Target, a DUF6673 domain-containing protein from Lachnospiraceae: MKQIKVKILGVELESPLLNPEIAKHYEEGLLTVVKKSHQAQTCKSNSESIKMMCSSVIEFIDDVFGAGSAKRVLGDDTDLLTCLDAFEELSEIYEKQVNLLIEEKYEQVKKKAEIKDGN

Starting binder, a nanobody (VHH): QVQLVETGGGLVQPGGSLRLSCAASGFNFRVLYSGWARQVPGKGLEWVSYILGKSVRFYQDSVKGRFTISRDNAKSTVYLQMNSLKPEDTAVYYCATLYLNLGTYTFKTSWGQGTQVTVSS

In silico complex, binder last:
Amino acid sequence: MKQIKVKILGVELESPLLNPEIAKHYEEGLLTVVKKSHQAQTCKSNSESIKMMCSSVIEFIDDVFGAGSAKRVLGDDTDLLTCLDAFEELSEIYEKQVNLLIEEKYEQVKKKAEIKDGN
Amino acid sequence: QVQLVETGGGLVQPGGSLRLSCAASGFNFRVLYSGWARQVPGKGLEWVSYILGKSVRFYQDSVKGRFTISRDNAKSTVYLQMNSLKPEDTAVYYCATLYLNLGTYTFKTSWGQGTQVTVSS
Repeated sequence: MKQIKVKILGVELESPLLNPEIAKHYEEGLLTVVKKSHQAQTCKSNSESIKMMCSSVIEFIDDVFGAGSAKRVLGDDTDLLTCLDAFEELSEIYEKQVNLLIEEKYEQVKKKAEIKDGN
Repeated sequence: QVQLVETGGGLVQPGGSLRLSCAASGFNFRVLYSGWARQVPGKGLEWVSYILGKSVRFYQDSVKGRFTISRDNAKSTVYLQMNSLKPEDTAVYYCATLYLNLGTYTFKTSWGQGTQVTVSS
């Protein structure tokens, strides 16, 4: 499977993001983080809600990009705001990064076809 | 305390269109996601659509292809474009936003007051 490179908080990660099962897993992972954010509203303490949200983002990153990926992006000690920044970037990777790579590849193929036709 | 104000409801004939707006106001908050739910007469509240971040959109099957959710970050406003409206779309539509209060670091959901959409001949 082709590995697609993306950046999250300036850290390069890769995953076969154009594989149908990986793309589906990513979409389900986004919904899981949303579900955790609803549960965070009913935590008994701020520390519990912060931990729940950070853990959900950590698990999401590792599930999509492989074990250890969240540690590379977030470090050993992380915080809620950093985790939410990462999650926001993750929610946009197809639109902001993957689709741009597809568009660039298409333009390269088109130019090669034009050169080939001209010769 | 995030306040949400819906606008754009009304009476429309089947096949018509409406655009709902949900303007968020408040201080010191960060939106995680926004969405629309509706209260259909004789039924409970049901989710219609969500937008996560700027571009990840989810739709209930019965509205997919007819409704489009979008977000204008500059205006803190979420929209629901409703096309090909059917009588079964008649409901009170509520916007909702799940957000982090940056003063207390607690997660909250705010709801708007609701706007009536009536689809009738």

The site lies on the target's helices. It combines hydrophobic residues, including L30, V34, L80, L84 and F87, with a polar cluster at S37, H38 and Q41 and the acidic D85, E88 and E95. Numbering is sequential along each chain and follows no antibody scheme. All structures and binding effects here are computed rather than measured, so they may be mistaken.

## Candidate 1

What does S55T+L98H, spanning CDR2 and CDR3, do to the starting nanobody?

Prediction: The pair is predicted to improve binding. H98 keeps leucine's contacts with target S37 and H38 and adds a hydrogen bond to S37, plausibly suiting this polar patch. T55 still rests against target E95 but shifts its hydrogen bond from E95 to the S91 backbone. Neither mutation can be credited alone, and both enter the current lead.

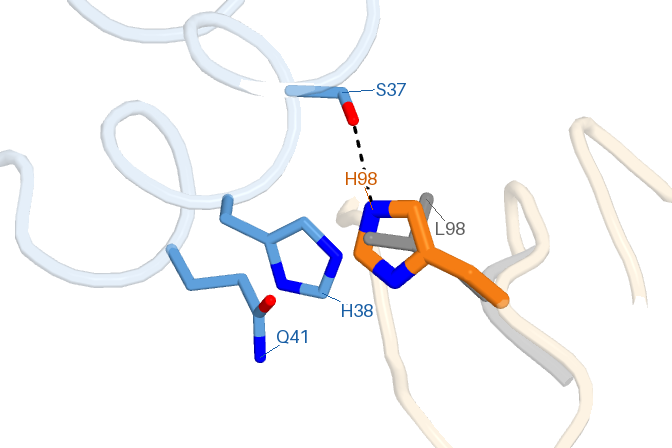
L98H beside target S37, H38 and Q41, with the old side chain gray, the new one orange and target residues blue. Dashes in these pictures mark polar contacts in a single prediction; the text goes by what most predictions agree on, which may be fewer bonds.

## Candidate 2

How does F107Y, which adds a hydroxyl in CDR3, affect the current lead?

Prediction: It is predicted to impair binding. Phenylalanine lies against target S37, M53 and L84, whereas tyrosine loses L84. The hydroxyl may sit poorly among these mostly hydrophobic neighbors. F107 stays.

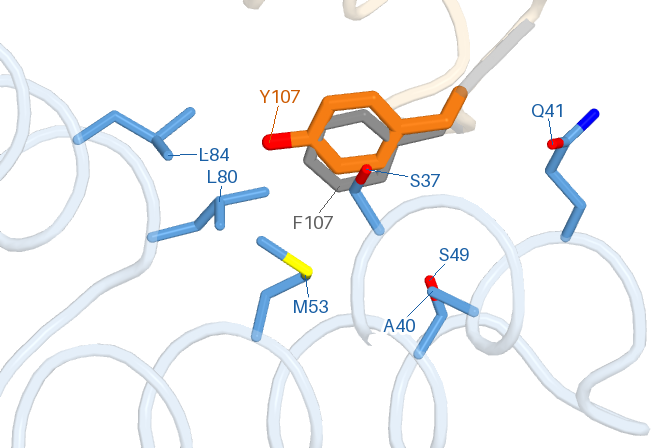
F107Y among target residues including S37, M53, L80 and L84.

## Candidate 3

What happens when CDR3 takes H98Y+Y105V?

Prediction: Binding is predicted to be greatly impaired. Y98 hydrogen bonds to target Q41 and the S37 backbone, replacing histidine's bond to the S37 side chain. The smaller V105 leaves target L81 for target I50, and binder F107 loses target S37. Either mutation could be responsible, and neither is kept.

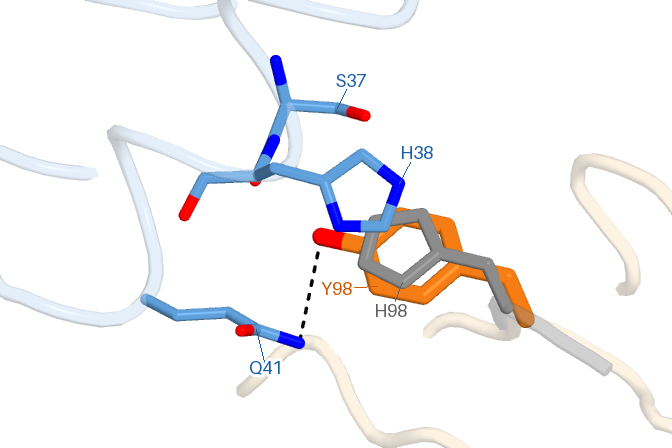
H98Y next to target S37, H38 and Q41.

## Candidate 4

And if CDR3 carries H98D+T109P?

Prediction: This combination is predicted to impair binding severely. In the current lead, H98 engages target S37 and H38, while T109 only grazes H38 and Q41. The mutant cannot be placed reliably, so contacts offer no explanation. Burying a charge or constraining the loop with proline might be costly. Both mutations are dropped.

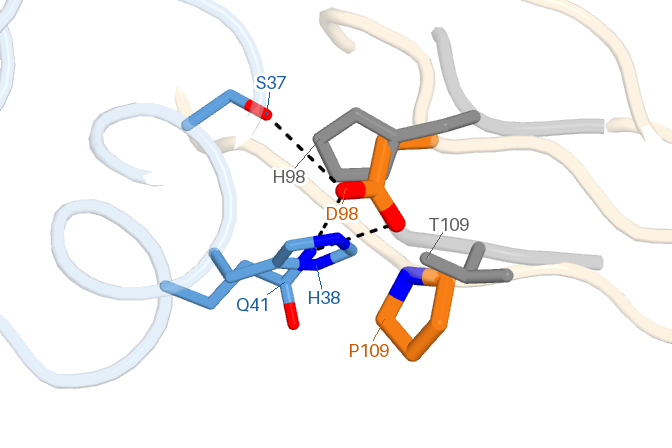
H98D+T109P with target S37, H38 and Q41.

## Candidate 5

How does a flexible amide compare with the ring in H98Q?

Prediction: The mutation is predicted to impair binding. Q98 hydrogen bonds to both the side chain and backbone of target S37, but leans on Q41 in place of H38. Binder L32 also loses target F87. Added hydrogen bonding apparently does not make up for histidine's fit, so H98 remains.

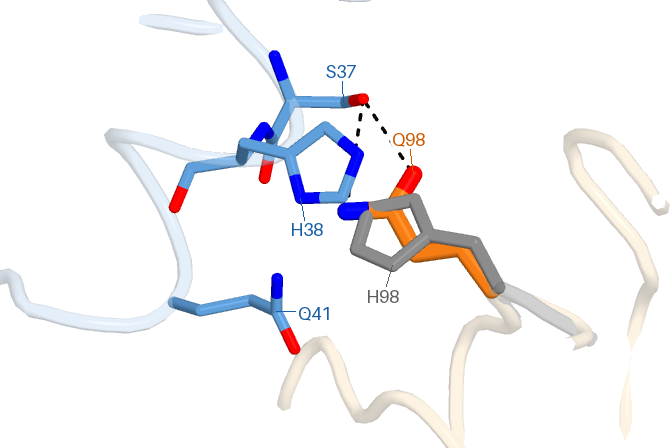
H98Q alongside target S37, H38 and Q41.

## Candidate 6

What follows from R30N+L32S, which puts smaller, neutral polar residues in CDR1?

Prediction: A large loss of binding is predicted. R30 forms salt bridges with target D85 and E88 and hydrogen bonds to the L84 backbone, while L32 touches target F87. The mutant's position is too uncertain to describe, though losing both a complementary charge and a hydrophobic contact is a plausible cause. The current lead stands.

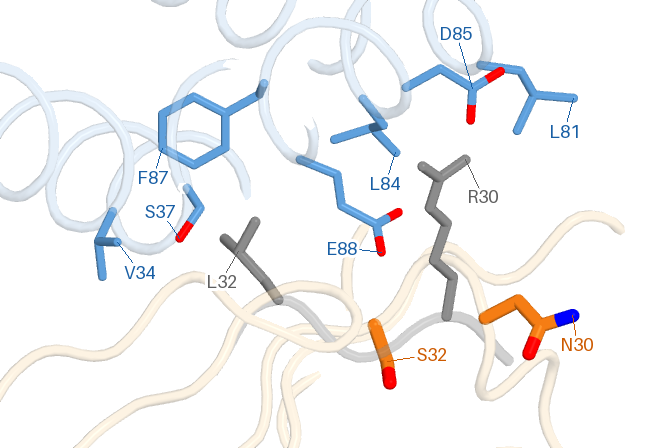
R30N+L32S near target L84, D85, F87 and E88.

## Candidate 7

What does H98Y do on its own?

Prediction: Alone, it is predicted to impair binding sharply. Y98 contacts target S37 and Q41 and bonds to the S37 backbone, but lacks histidine's H38 contact and its bond to the S37 side chain. Tyrosine may be too bulky here. It is discarded, and since it could account for candidate 3, the effect of Y105V remains unknown.

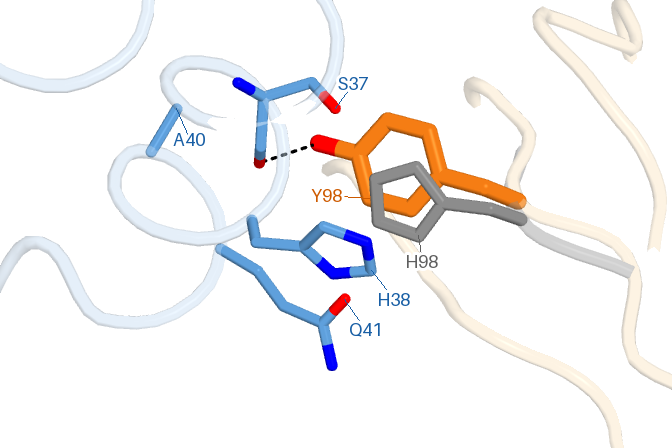
H98Y with target S37, H38, A40 and Q41.

## Candidate 8

What is the effect of removing a CDR2 side chain with F58G?

Prediction: Predicted binding is essentially unchanged. The phenylalanine ring rests on target L31, and glycine makes no lasting contact, suggesting that this interaction contributes little at this stage. The current lead keeps F58.

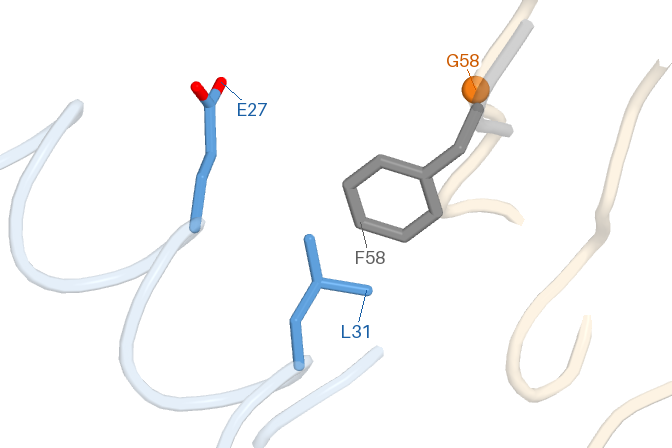
F58G beside target E27 and L31.

## Candidate 9

How does the nanobody respond to Y50I in CDR2?

Prediction: Binding is predicted to improve. Y50 has no persistent target contact, and isoleucine merely brushes target L31, so the benefit may be indirect, with a smaller side chain letting its neighbors settle. Binder F58 gains target E27 and F107 gains a backbone hydrogen bond to target Q41, although L52 loses target L30. Y50I is carried forward.

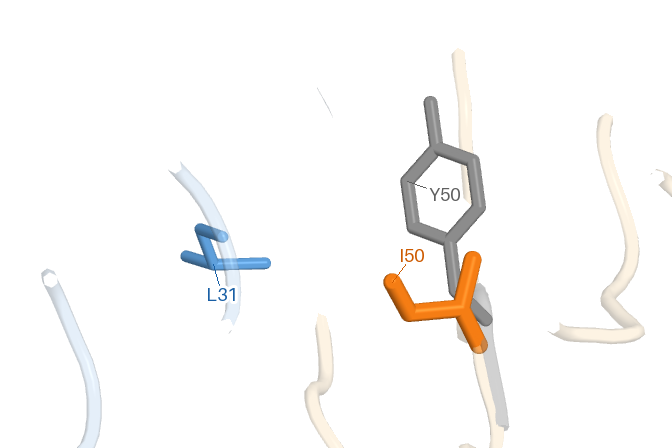
Y50I next to target L31.

## Candidate 10

What if G53H gives a CDR2 glycine a side chain?

Prediction: The mutation is predicted to improve binding. Glycine hardly reaches target S91 and E92, whereas histidine sits against F87 and E88 and hydrogen bonds to S91, probably filling unused space. Nearby, binder L52 gains contact with target L30 and S91, and the bond from T55 to the S91 backbone reappears. G53H joins the current lead.

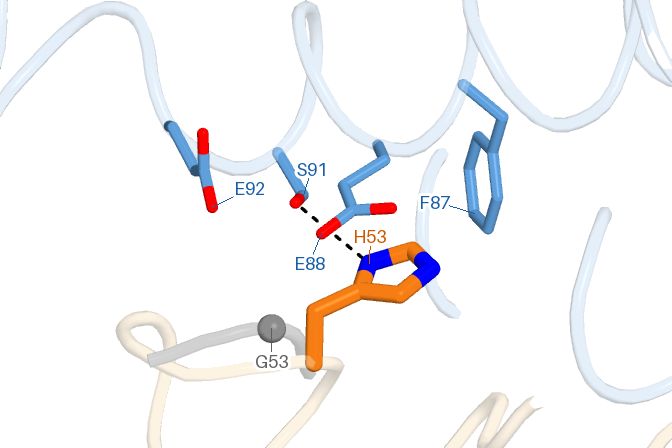
G53H among target F87, E88, S91 and E92.

## Candidate 11

How does T55S+F107Y, in CDR2 and CDR3, fare?

Prediction: Together they are predicted to impair binding. S55 trades threonine's bond to the target S91 backbone for one to E95. Y107 gains target Q41 but again loses L84. That echoes candidate 2, although the serine's share cannot be separated. Neither is adopted.

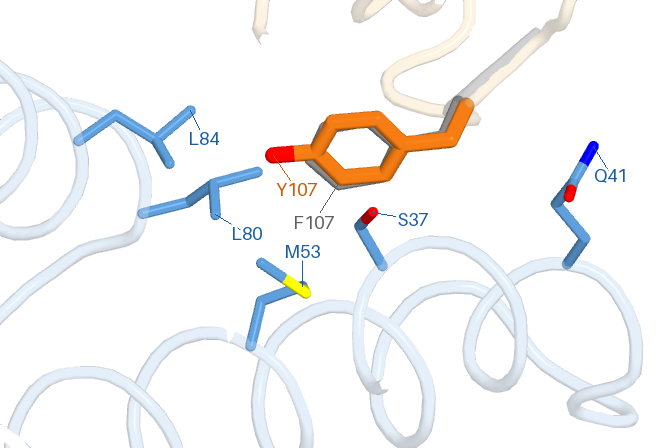
F107Y with target S37, Q41, M53, L80 and L84.

## Candidate 12

What comes of altering the charge of CDR1 and CDR3 with R30L+Y105E?

Prediction: The pair is predicted to impair binding greatly. L30 still touches target L84 but cannot make arginine's hydrogen bond or its salt bridges to D85 and E88. E105 loses target L81 and only skims target I50. Both mutations make the binder more negative near an acidic surface, which is probably unfavorable. Both are set aside.

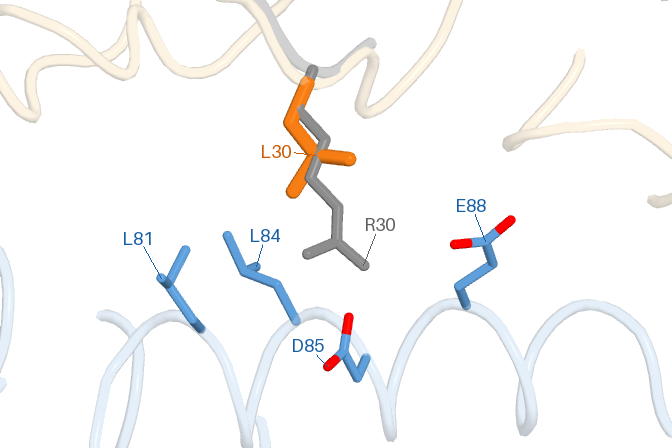
R30L near target L81, L84, D85 and E88.

## Candidate 13

What does exchanging a CDR1 aromatic ring for a branched chain do in Y33L?

Prediction: It is predicted to impair binding. Tyrosine spans target V34 and H38 and hydrogen bonds to H38. Leucine keeps only V34, suggesting that tyrosine's reach and polar tip matter. Y33 is retained.

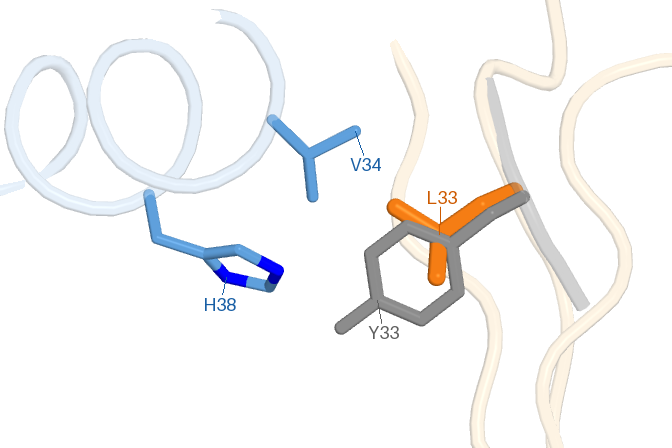
Y33L beside target V34 and H38.

## Candidate 14

What about L32H+H53R, in CDR1 and CDR2?

Prediction: Much weaker binding is predicted. H32 preserves leucine's contact with target F87. R53 forms a salt bridge with target E88 but gives up F87 and the bond to S91, while binder R30 loses its bond to the target L84 backbone. The new charge pair seems not to offset a poorer fit, though either mutation could be at fault. The current lead is unchanged.

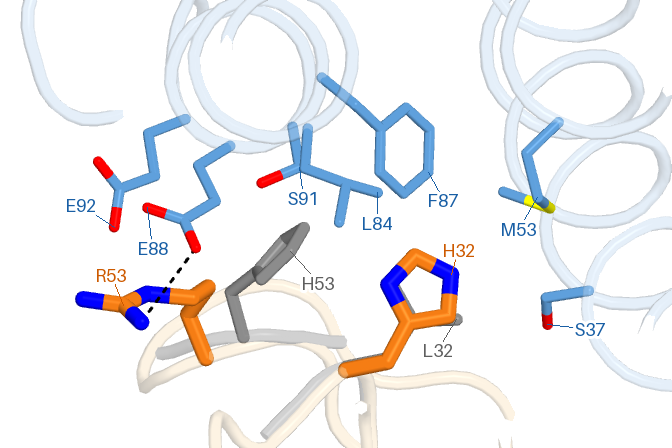
L32H+H53R with target residues including L84, F87, E88 and S91.

## Candidate 15

How does L100K, a positive charge in CDR3, affect binding?

Prediction: It is predicted to impair binding severely. L100 makes a hydrophobic contact with target L80, and no dependable arrangement emerges for the mutant. A likely reason is the cost of drawing a charged group out of water onto a leucine-rich surface. L100 stays.

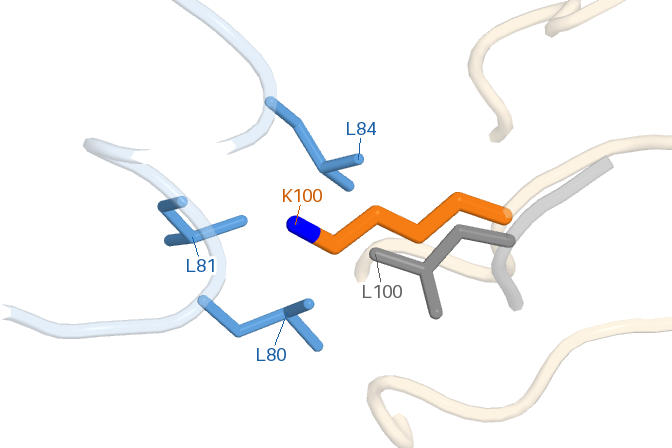
L100K, laid onto the earlier design's pose, near target L80, L81 and L84.

## Candidate 16

What happens with alanines in CDR1 and CDR3, as Y33A+T104A?

Prediction: Binding is predicted to be strongly impaired. A33 retains target V34 but loses all contact with H38, while binder position 104 only grazes target N46 before and after. Together with Y33L, this points toward position 33 without isolating it. Neither mutation is kept.

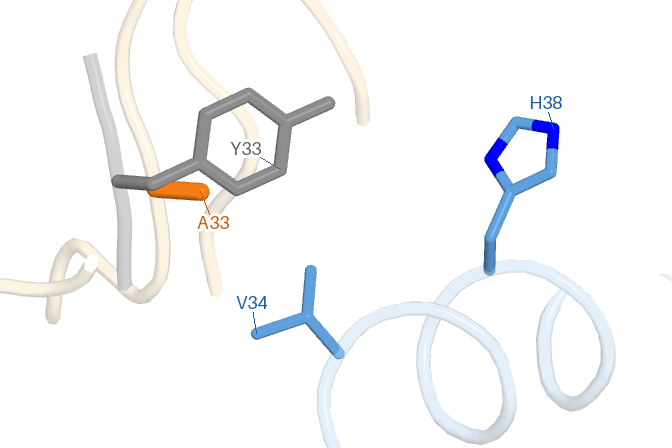
Y33A next to target V34 and H38.

## Candidate 17

How does H53L, a nonpolar replacement in CDR2, compare?

Prediction: It is predicted to leave binding about the same. Leucine keeps the contacts with target F87 and E88 but loses the hydrogen bond to S91. Filling this space may matter more than that bond, although a new salt bridge from binder K54 to target E88 could be compensating. H53 remains.

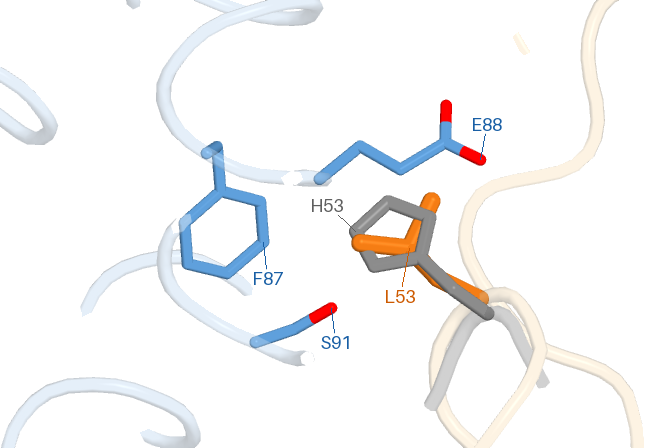
H53L among target F87, E88 and S91.

## The resulting design

The best design overall is candidate 10, carrying Y50I+G53H+S55T+L98H: QVQLVETGGGLVQPGGSLRLSCAASGFNFRVLYSGWARQVPGKGLEWVSIILHKTVRFYQDSVKGRFTISRDNAKSTVYLQMNSLKPEDTAVYYCATHYLNLGTYTFKTSWGQGTQVTVSS

It is predicted to bind far better than the starting nanobody, and its interface is modelled with confidence.

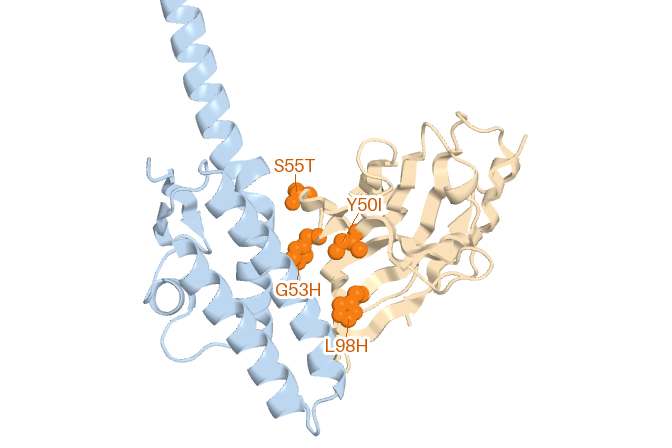
The whole final complex, with the target pale blue, the binder pale orange and side chains that differ from the start as orange spheres.

## What does this target want from a binder?

In CDR1, the predictions favor a positive R30 facing target D85 and E88 and a hydrophobic L32 against F87, though the evidence for each comes from paired mutations. They also favor Y33, which reaches across target V34 to hydrogen bond with H38.

In CDR2, they favor isoleucine over tyrosine at position 50, and a side chain at 53, histidine or leucine, that lies against target F87 and E88. Binder L52 and V56 cover target L30 and S91, with T55 bonding to the S91 backbone, but their separate contributions are untested. F58 appears dispensable where it is tried.

In CDR3, they favor histidine at 98 against target S37 and H38, with hydrophobic or aromatic L100, Y105 and F107 over target L80, L81, M53 and L84.

The changes to avoid are tyrosine or glutamine at binder position 98, lysine at 100, tyrosine at 107 and a shorter side chain at 33. Combinations that remove R30, introduce acidic residues into CDR3 or pair H32 with R53 are also predicted to impair binding. An added hydrogen bond or salt bridge does not by itself improve predicted binding, and the surrounding fit appears to matter at least as much.